Variants of an antibody Fv against a Streptomycetaceae serine/threonine protein kinase

The target was a serine/threonine protein kinase from Streptomycetaceae, and the sequence used may represent a single domain. The site spanned helices, strands and loops, including the C-terminal tail.

Target sequence: MPTVARAFATAYAEHDAADGGDRSYADAGKRAARLAVGELATDLGQKRPGQEAPWAALRAHQTKQTVKVTSVEVPDGAPAPTPSTAFVRVVYVLTSKPKSGASERRSEQLALRLVHTKFGWRVAELPWA

Starting Fv sequence: VH: EVQLVQSGAEVKKPGESLKISCKGSGYTFTKYMIGWVRQMPGKGLEWMGIILPLFNMTRYSPSFQGQVTISADKSITTAYLQWSSLKASDTAMYYCAREKGKEGYDYWGQGTLVTVSS VL: DIVMTQTPLSSPVTLGQPASISCRSSQSPLFSTGNAYLSWLQQRPGQPPRLLIYDISNRASGVPDRFSGSGAGTDFTLKISRVEAEDVGVYYCMQIDQGRGTFGGGTKVEIK

Predicted starting complex, target first:
């Protein structure tokens, strides 16, 4: 379950706007959708109107975004994990490196509800998205 | 009917602590987030932060990070906004509102007026 | 860091005439998530804010159809097709991005 949470956060937040990289902002969502189920997986796979401006900004400087996950924890007060469901906080550092200029970093977090399927753990909800 | 009912107006002195509340009813409290919004007298709205009560997770505006504490008690469906040491510049109306993703802040509390003066 | 810029600051309107309010998002390209949602709020004098429009163009429950929202990219518009006396107040755009909110500065609509 922590492995899927790490992989999902990485796929969800990483974008490669360099030449030869991602073709659109939605490419990250399509990668993340492989680790999701239900309505979330469908939504992640769709292009959204709000993606155009962020993508243009990343493309303007051919910015590569990378993720380093620093923790996956059950928050205090969250429901205890069961064999089939878990509620976790993922904390990660997002590094944005333009083709020219200094990299910038920001600490981010995600709240995930995971479910255990016959194919392993998958992300079912992303409440802040 | 969905309601967010906030605690009553407060008159405080600088340096005092304060905790104001926002009680939700008429809906499943843990399915929604609760945001806090400041409005200084005669000014616009300022987003302070949000709590996801199911996860006990918070996110703060940079302007308010370290200045206030947002918390919730799921057992009584109540969110809180808290200062350890009030300043005169904290004089404002404070609103809570519930939020669920793309549907935005659909229900608002009535507001809590906080007056901080010596 | 996101800045939401609203224009005009004040919109005096004759009863029954249209009003148009603009909102522009200045997004940091390095940390935008692309999952932002834009809302419009109304605050009548002495009242809490009320949701009018969510996700750019959807009217909230109970909002009259004279209110409409539109936009693309970083530019968004709230229109009131025929202003009524009850529409007096301050209108805010708000961007929500992974739980983080940012308000515009507000536009006061008033009857002249």
């Amino acid at each position: 379950m922590p492995t899927v949470a790490r992989a999902f956060a990485t796929a969800y937040a990483e974008h490669d706007a360099a030449d030869g990289g991602d073709r659109s902002y939605a490419d990250a969502g399509k990668r993340a959708a492989r680790l999701a189920v239900g309505e979330l997986a469908t939504d992640l796979g769709q292009k959204r109107p709000g993606q155009e401006a962020p993508w243009a900004a990343l493309r303007a400087h051919q910015t590569k975004q990378t993720v380093k996950v620093t923790s996956v924890e059950v928050p205090d007060g969250a429901p205890a994990p069961t064999p089939s469901t878990a509620f976790v906080r993922v904390v990660y550092v997002l590094t944005s490196k333009p083709k020219s200029g200094a990299s910038e970093r920001r600490s981010e977090q995600l709240a995930l509800r995971l479910v255990h399927t016959k194919f392993g753990w998958r992300v079912a909800e992303l409440p802040w998205a | 009917e969905v309601q967010l009912v906030q605690s009553g107006a407060e008159v405080k002195k600088p340096g005092e602590s304060l905790k104001i509340s926002c009680k939700g009813s008429g809906y499943t409290f843990t399915k929604y987030m609760i945001g806090w919004v400041r409005q200084m007298p005669g000014k616009g709205l300022e987003w302070m932060g949000i709590i996801l009560p199911l996860f006990n997770m918070t996110r703060y505006s940079p302007s308010f990070q370290g200045q206030v504490t947002i918390s919730a008690d799921k057992s009584i469906t109540t969110a809180y906004l808290q200062w350890s040491s009030l300043k005169a510049s904290d004089t404002a109306m404070y609103y809570c509102a519930r939020e669920k993703g793309k549907e935005g802040y659909d229900y608002w509390g009535q507001g809590t007026l906080v007056t901080v003066s010596s | 860091d996101i800045v939401m810029t609203q224009t005009p600051l004040s919109s005096p309107v004759t009863l029954g005439q249209p009003a148009s309010i603009s909102c522009r998002s200045s997004q940091s390209p390095l940390f935008s998530t692309g999952n932002a949602y834009l809302s419009w709020l109304q605050q009548r004098p002495g009242q809490p804010p009320r949701l009018l429009i969510y996700d750019i163009s959807n009217r909230a429950s109970g909002v009259p159809d004279r209110f409409s929202g539109s936009g693309a990219g970083t530019d968004f518009t709230l229109k009131i097709s025929r202003v009524e006396a009850e529409d007096v107040g301050v209108y805010y755009c708000m961007q929500i991005d992974q739980g983080r909110g940012t308000f515009g500065g507000g536009t006061k609509v008033e009857i002249k």

All structures and effects described here came from computational prediction, and none was confirmed experimentally. Numbering is sequential along each chain rather than by an antibody scheme. Binder residues are prefixed VH or VL, and unprefixed residues belong to the target.

In the starting design, CDR-H2 lay against a largely nonpolar surface that included F87, A111, P127 and W128. CDR-L1 reached between the helix bearing P54 and the strands bearing S96 and E104. Each variant was built from and compared with the baseline, meaning the best design up to that point.

Variant 1. VL S32->P replaced a CDR-L1 serine that touched P54 and hydrogen-bonded through its backbone to Y25. The prediction was that, should this edit be adopted, the target would be held far more tightly, and it entered the baseline. The proline rested against P54, A57 and L58, while the bonds from VL S32 and VL T33 to Y25 disappeared. Its nonpolar ring probably suited this helical face and may also have stiffened the loop.

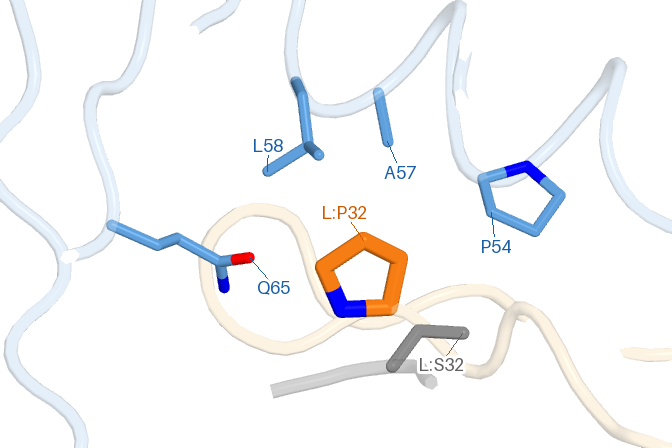
VL S32->P beside P54, A57 and L58, with the old side chain gray, the new one orange and target residues blue. These views use one predicted model apiece and draw its polar contacts as dashes; the description keeps to bonds found in a majority of the models.

Variant 2. VH F55->Y and VH R59->N were combined in CDR-H2. The phenylalanine had contacted P75, F87, V88, A111, L112 and P127, and the arginine had paired with E108 and leaned on W128. Introduced into the binder, these edits gave a predicted affinity that was compromised, and neither was kept. The Fv shifted, with the tyrosine hydrogen-bonding to R113 and E125, while the asparagine retained only W128. Lost nonpolar packing, the lost salt bridge or both could have been responsible.

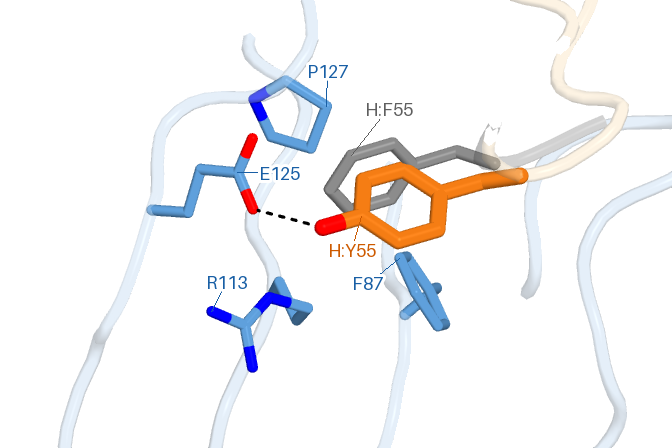
VH F55->Y with F87, R113, E125 and P127, the old binder overlaid on the new pose.

Variant 3. VL Q27->V and VL G34->P replaced a CDR-L1 glutamine lying against P54 and a glycine whose backbone bonded to Y25. With these edits, computed binding came out stronger than for the baseline, and both were carried forward. The valine met A53, and the proline packed against Y25 while forming a backbone hydrogen bond to R48. Added nonpolar contact and a less flexible loop were plausible causes, although the two contributions could not be separated.

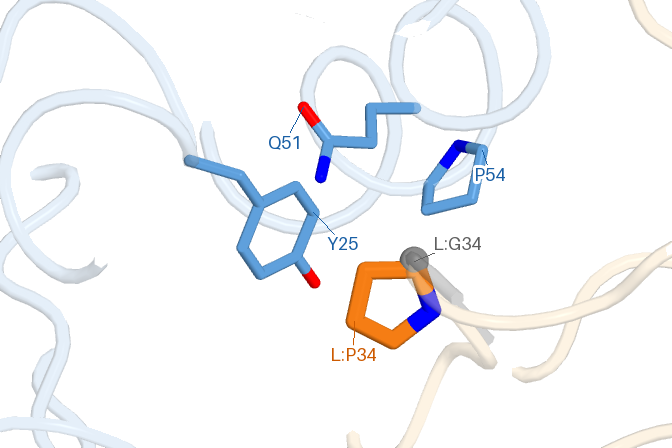
VL G34->P near Y25, Q51 and P54.

Variant 4. VL L30->V shortened a CDR-L1 leucine that contacted S96, P98 and E104 and made backbone hydrogen bonds to Q65 and S96. As long as this edit was included, the binder was expected to underperform the baseline by a wide margin, so leucine stayed. Valine touched only E104, and the backbone bonds were gone. A shorter side chain branching close to the backbone may have both lacked reach and unseated this part of the loop.

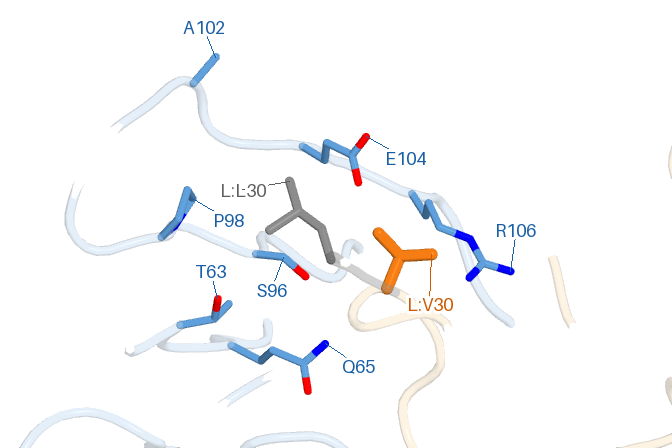
VL L30->V among Q65, S96, P98 and E104.

Variant 5. VH F55->W enlarged the CDR-H2 ring that sat against F87, V88, A111, L112 and P127. For this variant, the predicted affinity declined, and the baseline stood. Tryptophan reached P75 and R113 but gave up V88. Its bulk may have prevented close seating against the strands, despite its broader reach.

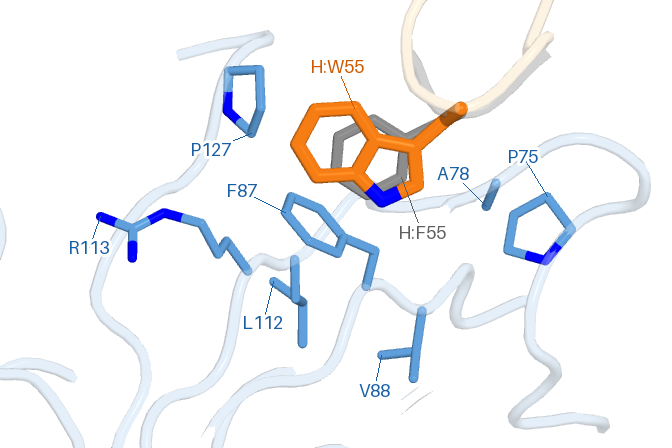
VH F55->W with P75, F87, V88, R113 and P127.

Variant 6. VH F55->V and VL F31->T exchanged aromatic residues for small, branched ones. The VH ring had occupied the patch around F87 and A111, and the VL ring, in CDR-L1, had covered L94, S96, E104, R105 and R106. In the model, the pair appeared to leave the binder worse at binding the target, and it was dropped. Valine reached only P79 and F87, and threonine only R106, with which it also formed a backbone hydrogen bond. Reduced packing at either position could have explained the decline.

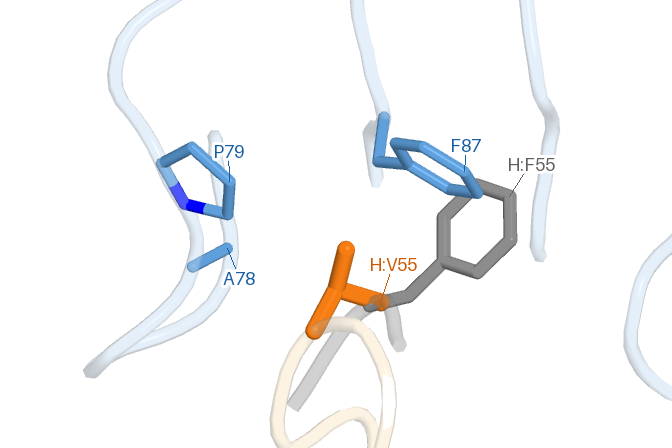
VH F55->V near A78, P79 and F87, the old binder overlaid on the new pose.

Variant 7. VL F31->H placed a smaller, polar ring where phenylalanine had spanned L94, S96 and E104 through R106. Should this edit be adopted, the model indicated, the target would be held about equally tightly, and the baseline was left unchanged. Histidine preserved those contacts except R105 and hydrogen-bonded to the backbone of E104. Its flat ring apparently filled much the same role, with the new bond perhaps offsetting the lost packing.

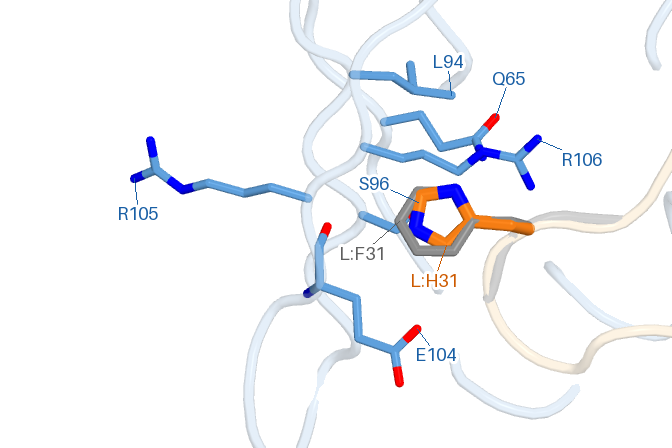
VL F31->H against L94, S96, E104 and R106.

Variant 8. VH F55->Y, now alone, added a hydroxyl to the ring contacting F87, V88, A111, L112 and P127. Introduced into the binder, it lowered the computed affinity and was not retained. The Fv again moved, and tyrosine bonded to R113 and E125 while leaving V88, A111 and L112. Neighboring VH L54 lost P79 and F87. The hydroxyl probably required polar partners, and the resulting bonds seemed not to repay the nonpolar contact surrendered.

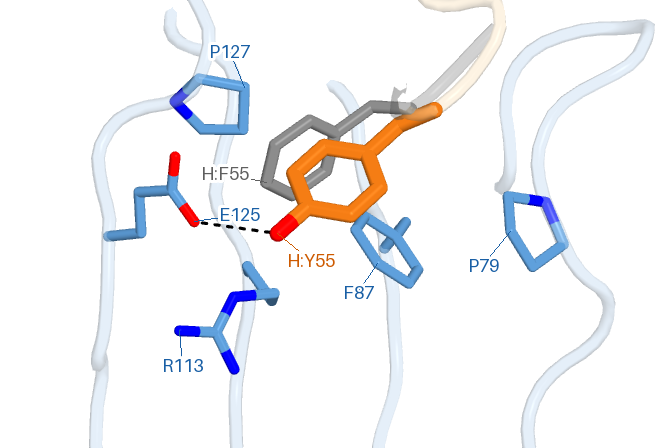
VH F55->Y with P79, F87, R113 and E125, the old binder overlaid on the new pose.

Variant 9. VL F31->M substituted a flexible chain for the ring lying across L94, S96 and E104 through R106. With this edit, predicted binding came out far weaker than for the baseline, which was kept. In an altered pose, methionine left the strands and only grazed R48 and G50, and VL L30 lost its backbone bonds to Q65 and S96. Hydrophobic character alone seemed insufficient to hold this segment in place.

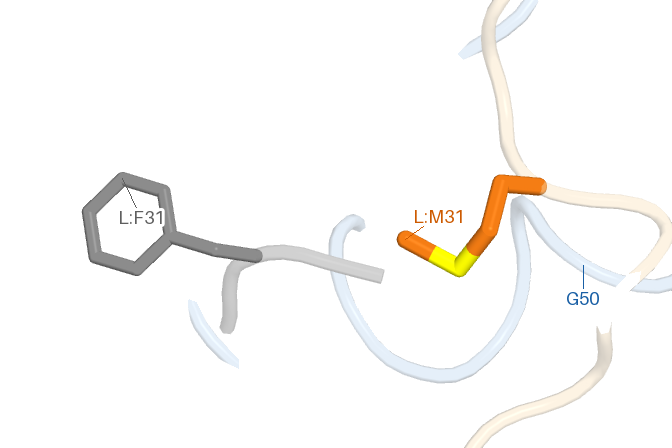
VL F31->M near G50, the old binder overlaid on the new pose.

Variant 10. VL L30->F and VL F31->Y enlarged adjacent residues that together had covered L94, S96, P98 and E104 through R106. As long as both were included, the binder was predicted to fall far short of the baseline, and they were discarded. The new phenylalanine kept S96 and E104 but lacked the leucine's P98 contact and backbone bonds, while tyrosine merely brushed R106. Crowding was a possible cause, though it could not be assigned to either edit.

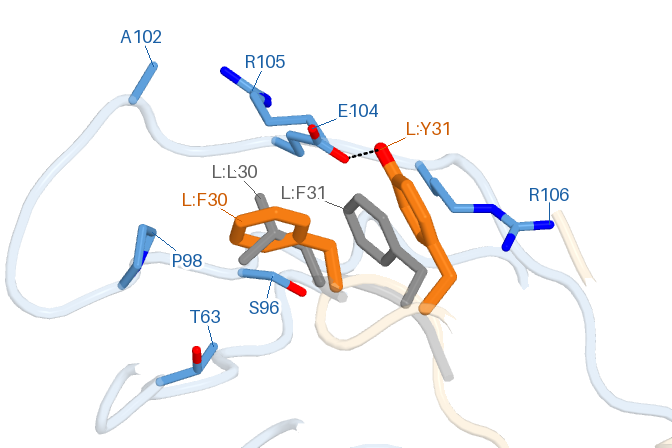
VL L30->F and VL F31->Y beside S96, P98, E104 and R106.

Variant 11. VL P32->L replaced the CDR-L1 proline, which in this baseline rested on P54 and L58. For this variant, the modelled affinity declined sharply, and proline remained. Leucine touched P54 alone, and VL V27 lost A53. Since both serine and leucine fared much worse than proline, its compact shape or backbone constraint probably mattered more than hydrophobicity.

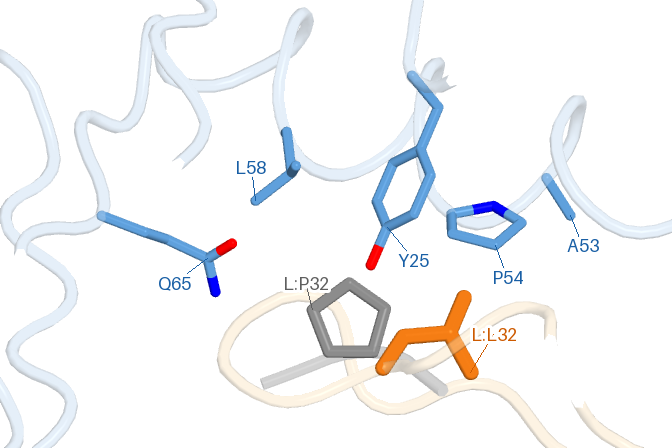
VL P32->L near A53, P54 and L58.

Variant 12. VL F31->W expanded the ring that contacted L94, S96, E104, R105 and R106. In the model, this appeared to leave the binder far worse at binding the target, and the edit was set aside. Tryptophan touched the same residues, and elsewhere VH N56 lost a hydrogen bond to the backbone of D76. These contacts did not explain so large a loss.

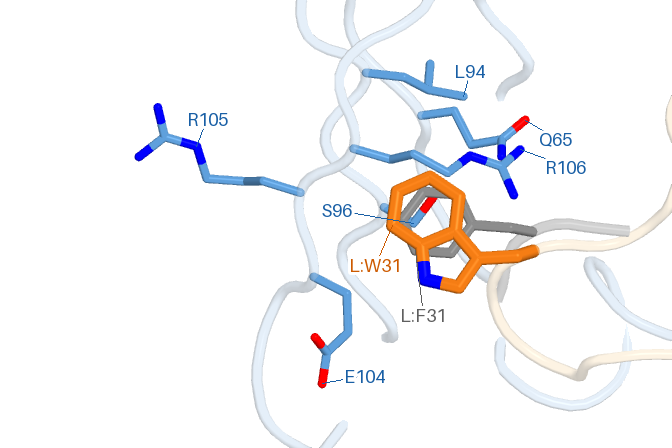
VL F31->W against L94, S96, E104, R105 and R106.

Variant 13. VL Y37->N removed a CDR-L1 aromatic ring that by then leaned on R48. Should this edit be adopted, the target was predicted to be held far more weakly, so tyrosine was retained. Asparagine found no stable partner on the target, the Fv shifted, and VL L30 lost its backbone bond to Q65. The tyrosine may have helped position the whole loop in addition to covering the arginine.

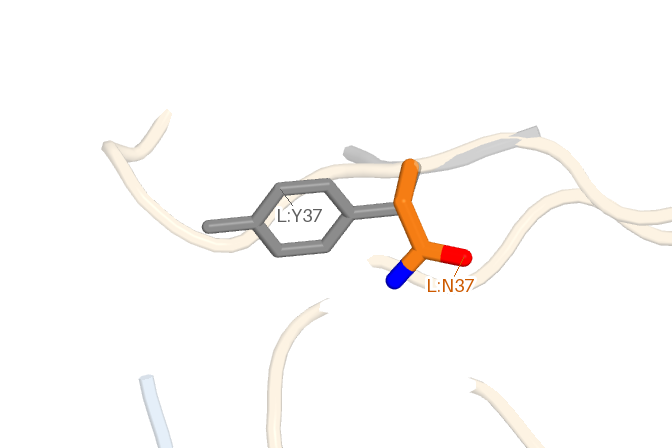
VL Y37->N, the old binder overlaid on the new pose, with no target residue close enough to draw.

Variant 14. VH F55->M put an unbranched thioether in place of the ring touching F87, V88, A111, L112 and P127. Introduced into the binder, it gave a predicted affinity that was improved, and this variant became the baseline. Methionine kept F87, V88 and A111 and exchanged L112 and P127 for the loop residues P75 and A78. A flexible nonpolar chain probably followed this surface better than the rigid rings did.

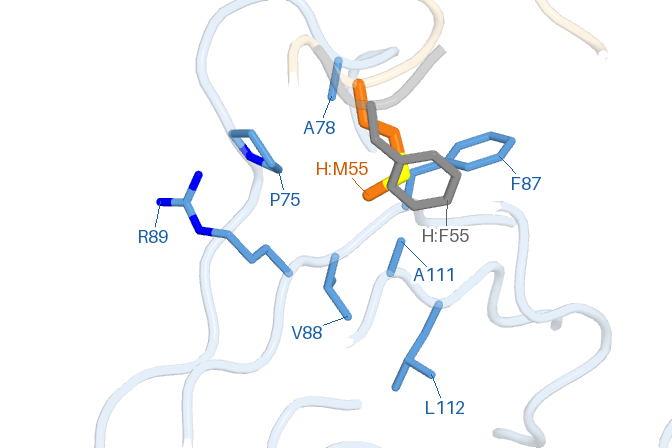
VH F55->M among P75, A78, F87, V88 and A111.

Variant 15. VH M55->Y and VH T58->V replaced the methionine contacting P75, A78, F87, V88 and A111 and a CDR-H2 threonine whose backbone bonded to Q109. With these edits, computed binding came out far weaker than for the baseline, and neither was adopted. Tyrosine met only F87 and P127, and valine made no consistent contact. Tyrosine had already proved unfavorable here in variant 8, but loss of the Q109 bond may have added to the cost.

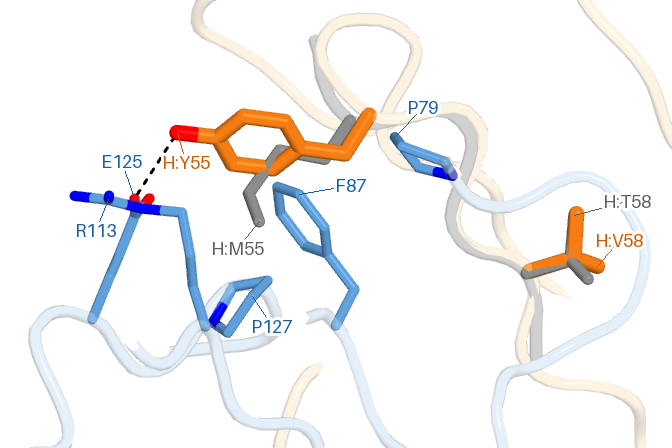
VH M55->Y and VH T58->V with F87 and P127, the old binder overlaid on the new pose.

Variant 16. VH G101->L added a side chain to a CDR-H3 glycine that scarcely reached A129. As long as this edit was included, the binder was expected to track the baseline closely, and it was not taken up. Leucine lay against A129 and VH R59 paired with E108, while VH M57 lost P75. These changes may have cancelled, or contact with the terminal residue may have been worth little.

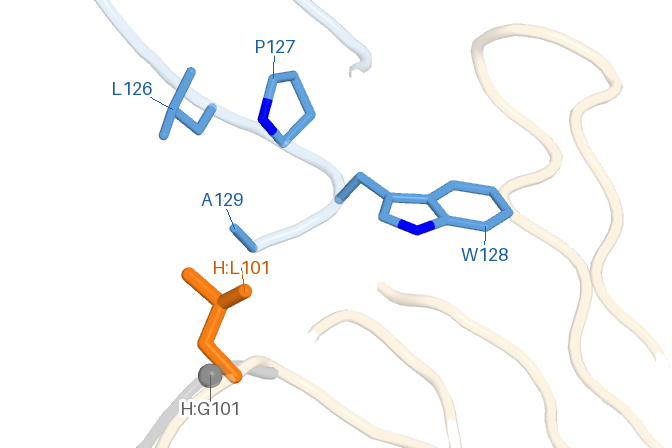
VH G101->L beside P127, W128 and A129.

The best design overall was variant 14, which carried VL Q27->V, VL S32->P, VL G34->P and VH F55->M. It was predicted to bind far better than the starting Fv, and its interface was modelled with confidence.

Final Fv sequence: VH: EVQLVQSGAEVKKPGESLKISCKGSGYTFTKYMIGWVRQMPGKGLEWMGIILPLMNMTRYSPSFQGQVTISADKSITTAYLQWSSLKASDTAMYYCAREKGKEGYDYWGQGTLVTVSS VL: DIVMTQTPLSSPVTLGQPASISCRSSVSPLFPTPNAYLSWLQQRPGQPPRLLIYDISNRASGVPDRFSGSGAGTDFTLKISRVEAEDVGVYYCMQIDQGRGTFGGGTKVEIK

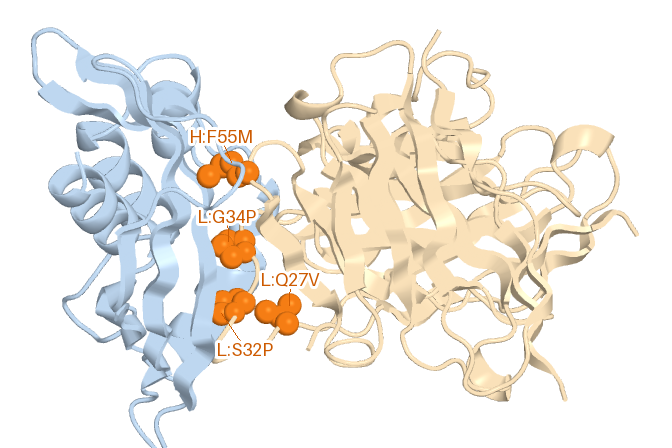
The final complex, with the target pale blue, the binder pale orange and side chains differing from the start as orange spheres.

The predictions favored a binder anchored through CDR-L1 and CDR-H2. Against the target helix, they strongly preferred proline at VL 32, on P54 and L58, with a further gain from VL V27 and VL P34 as a pair. Against the strands, they favored leucine at VL 30, with its backbone bonds to Q65 and S96 intact, and a modest flat ring, phenylalanine or histidine, at VL 31. Tyrosine was preferred at VL 37, beside R48. In CDR-H2, flexible, nonpolar methionine did best at VH 55, on the F87 and A111 patch. Nearby VH L52, VH L54 and VH M57 supplied further packing but were never varied.

The predictions argued against valine at VL 30, methionine or tryptophan at VL 31, serine or leucine at VL 32, asparagine at VL 37, and tyrosine or tryptophan at VH 55. More generally, they disfavored enlarging the aromatic anchors, loosening the VL L30 backbone, and trading nonpolar packing at VH 55 for hydrogen bonds.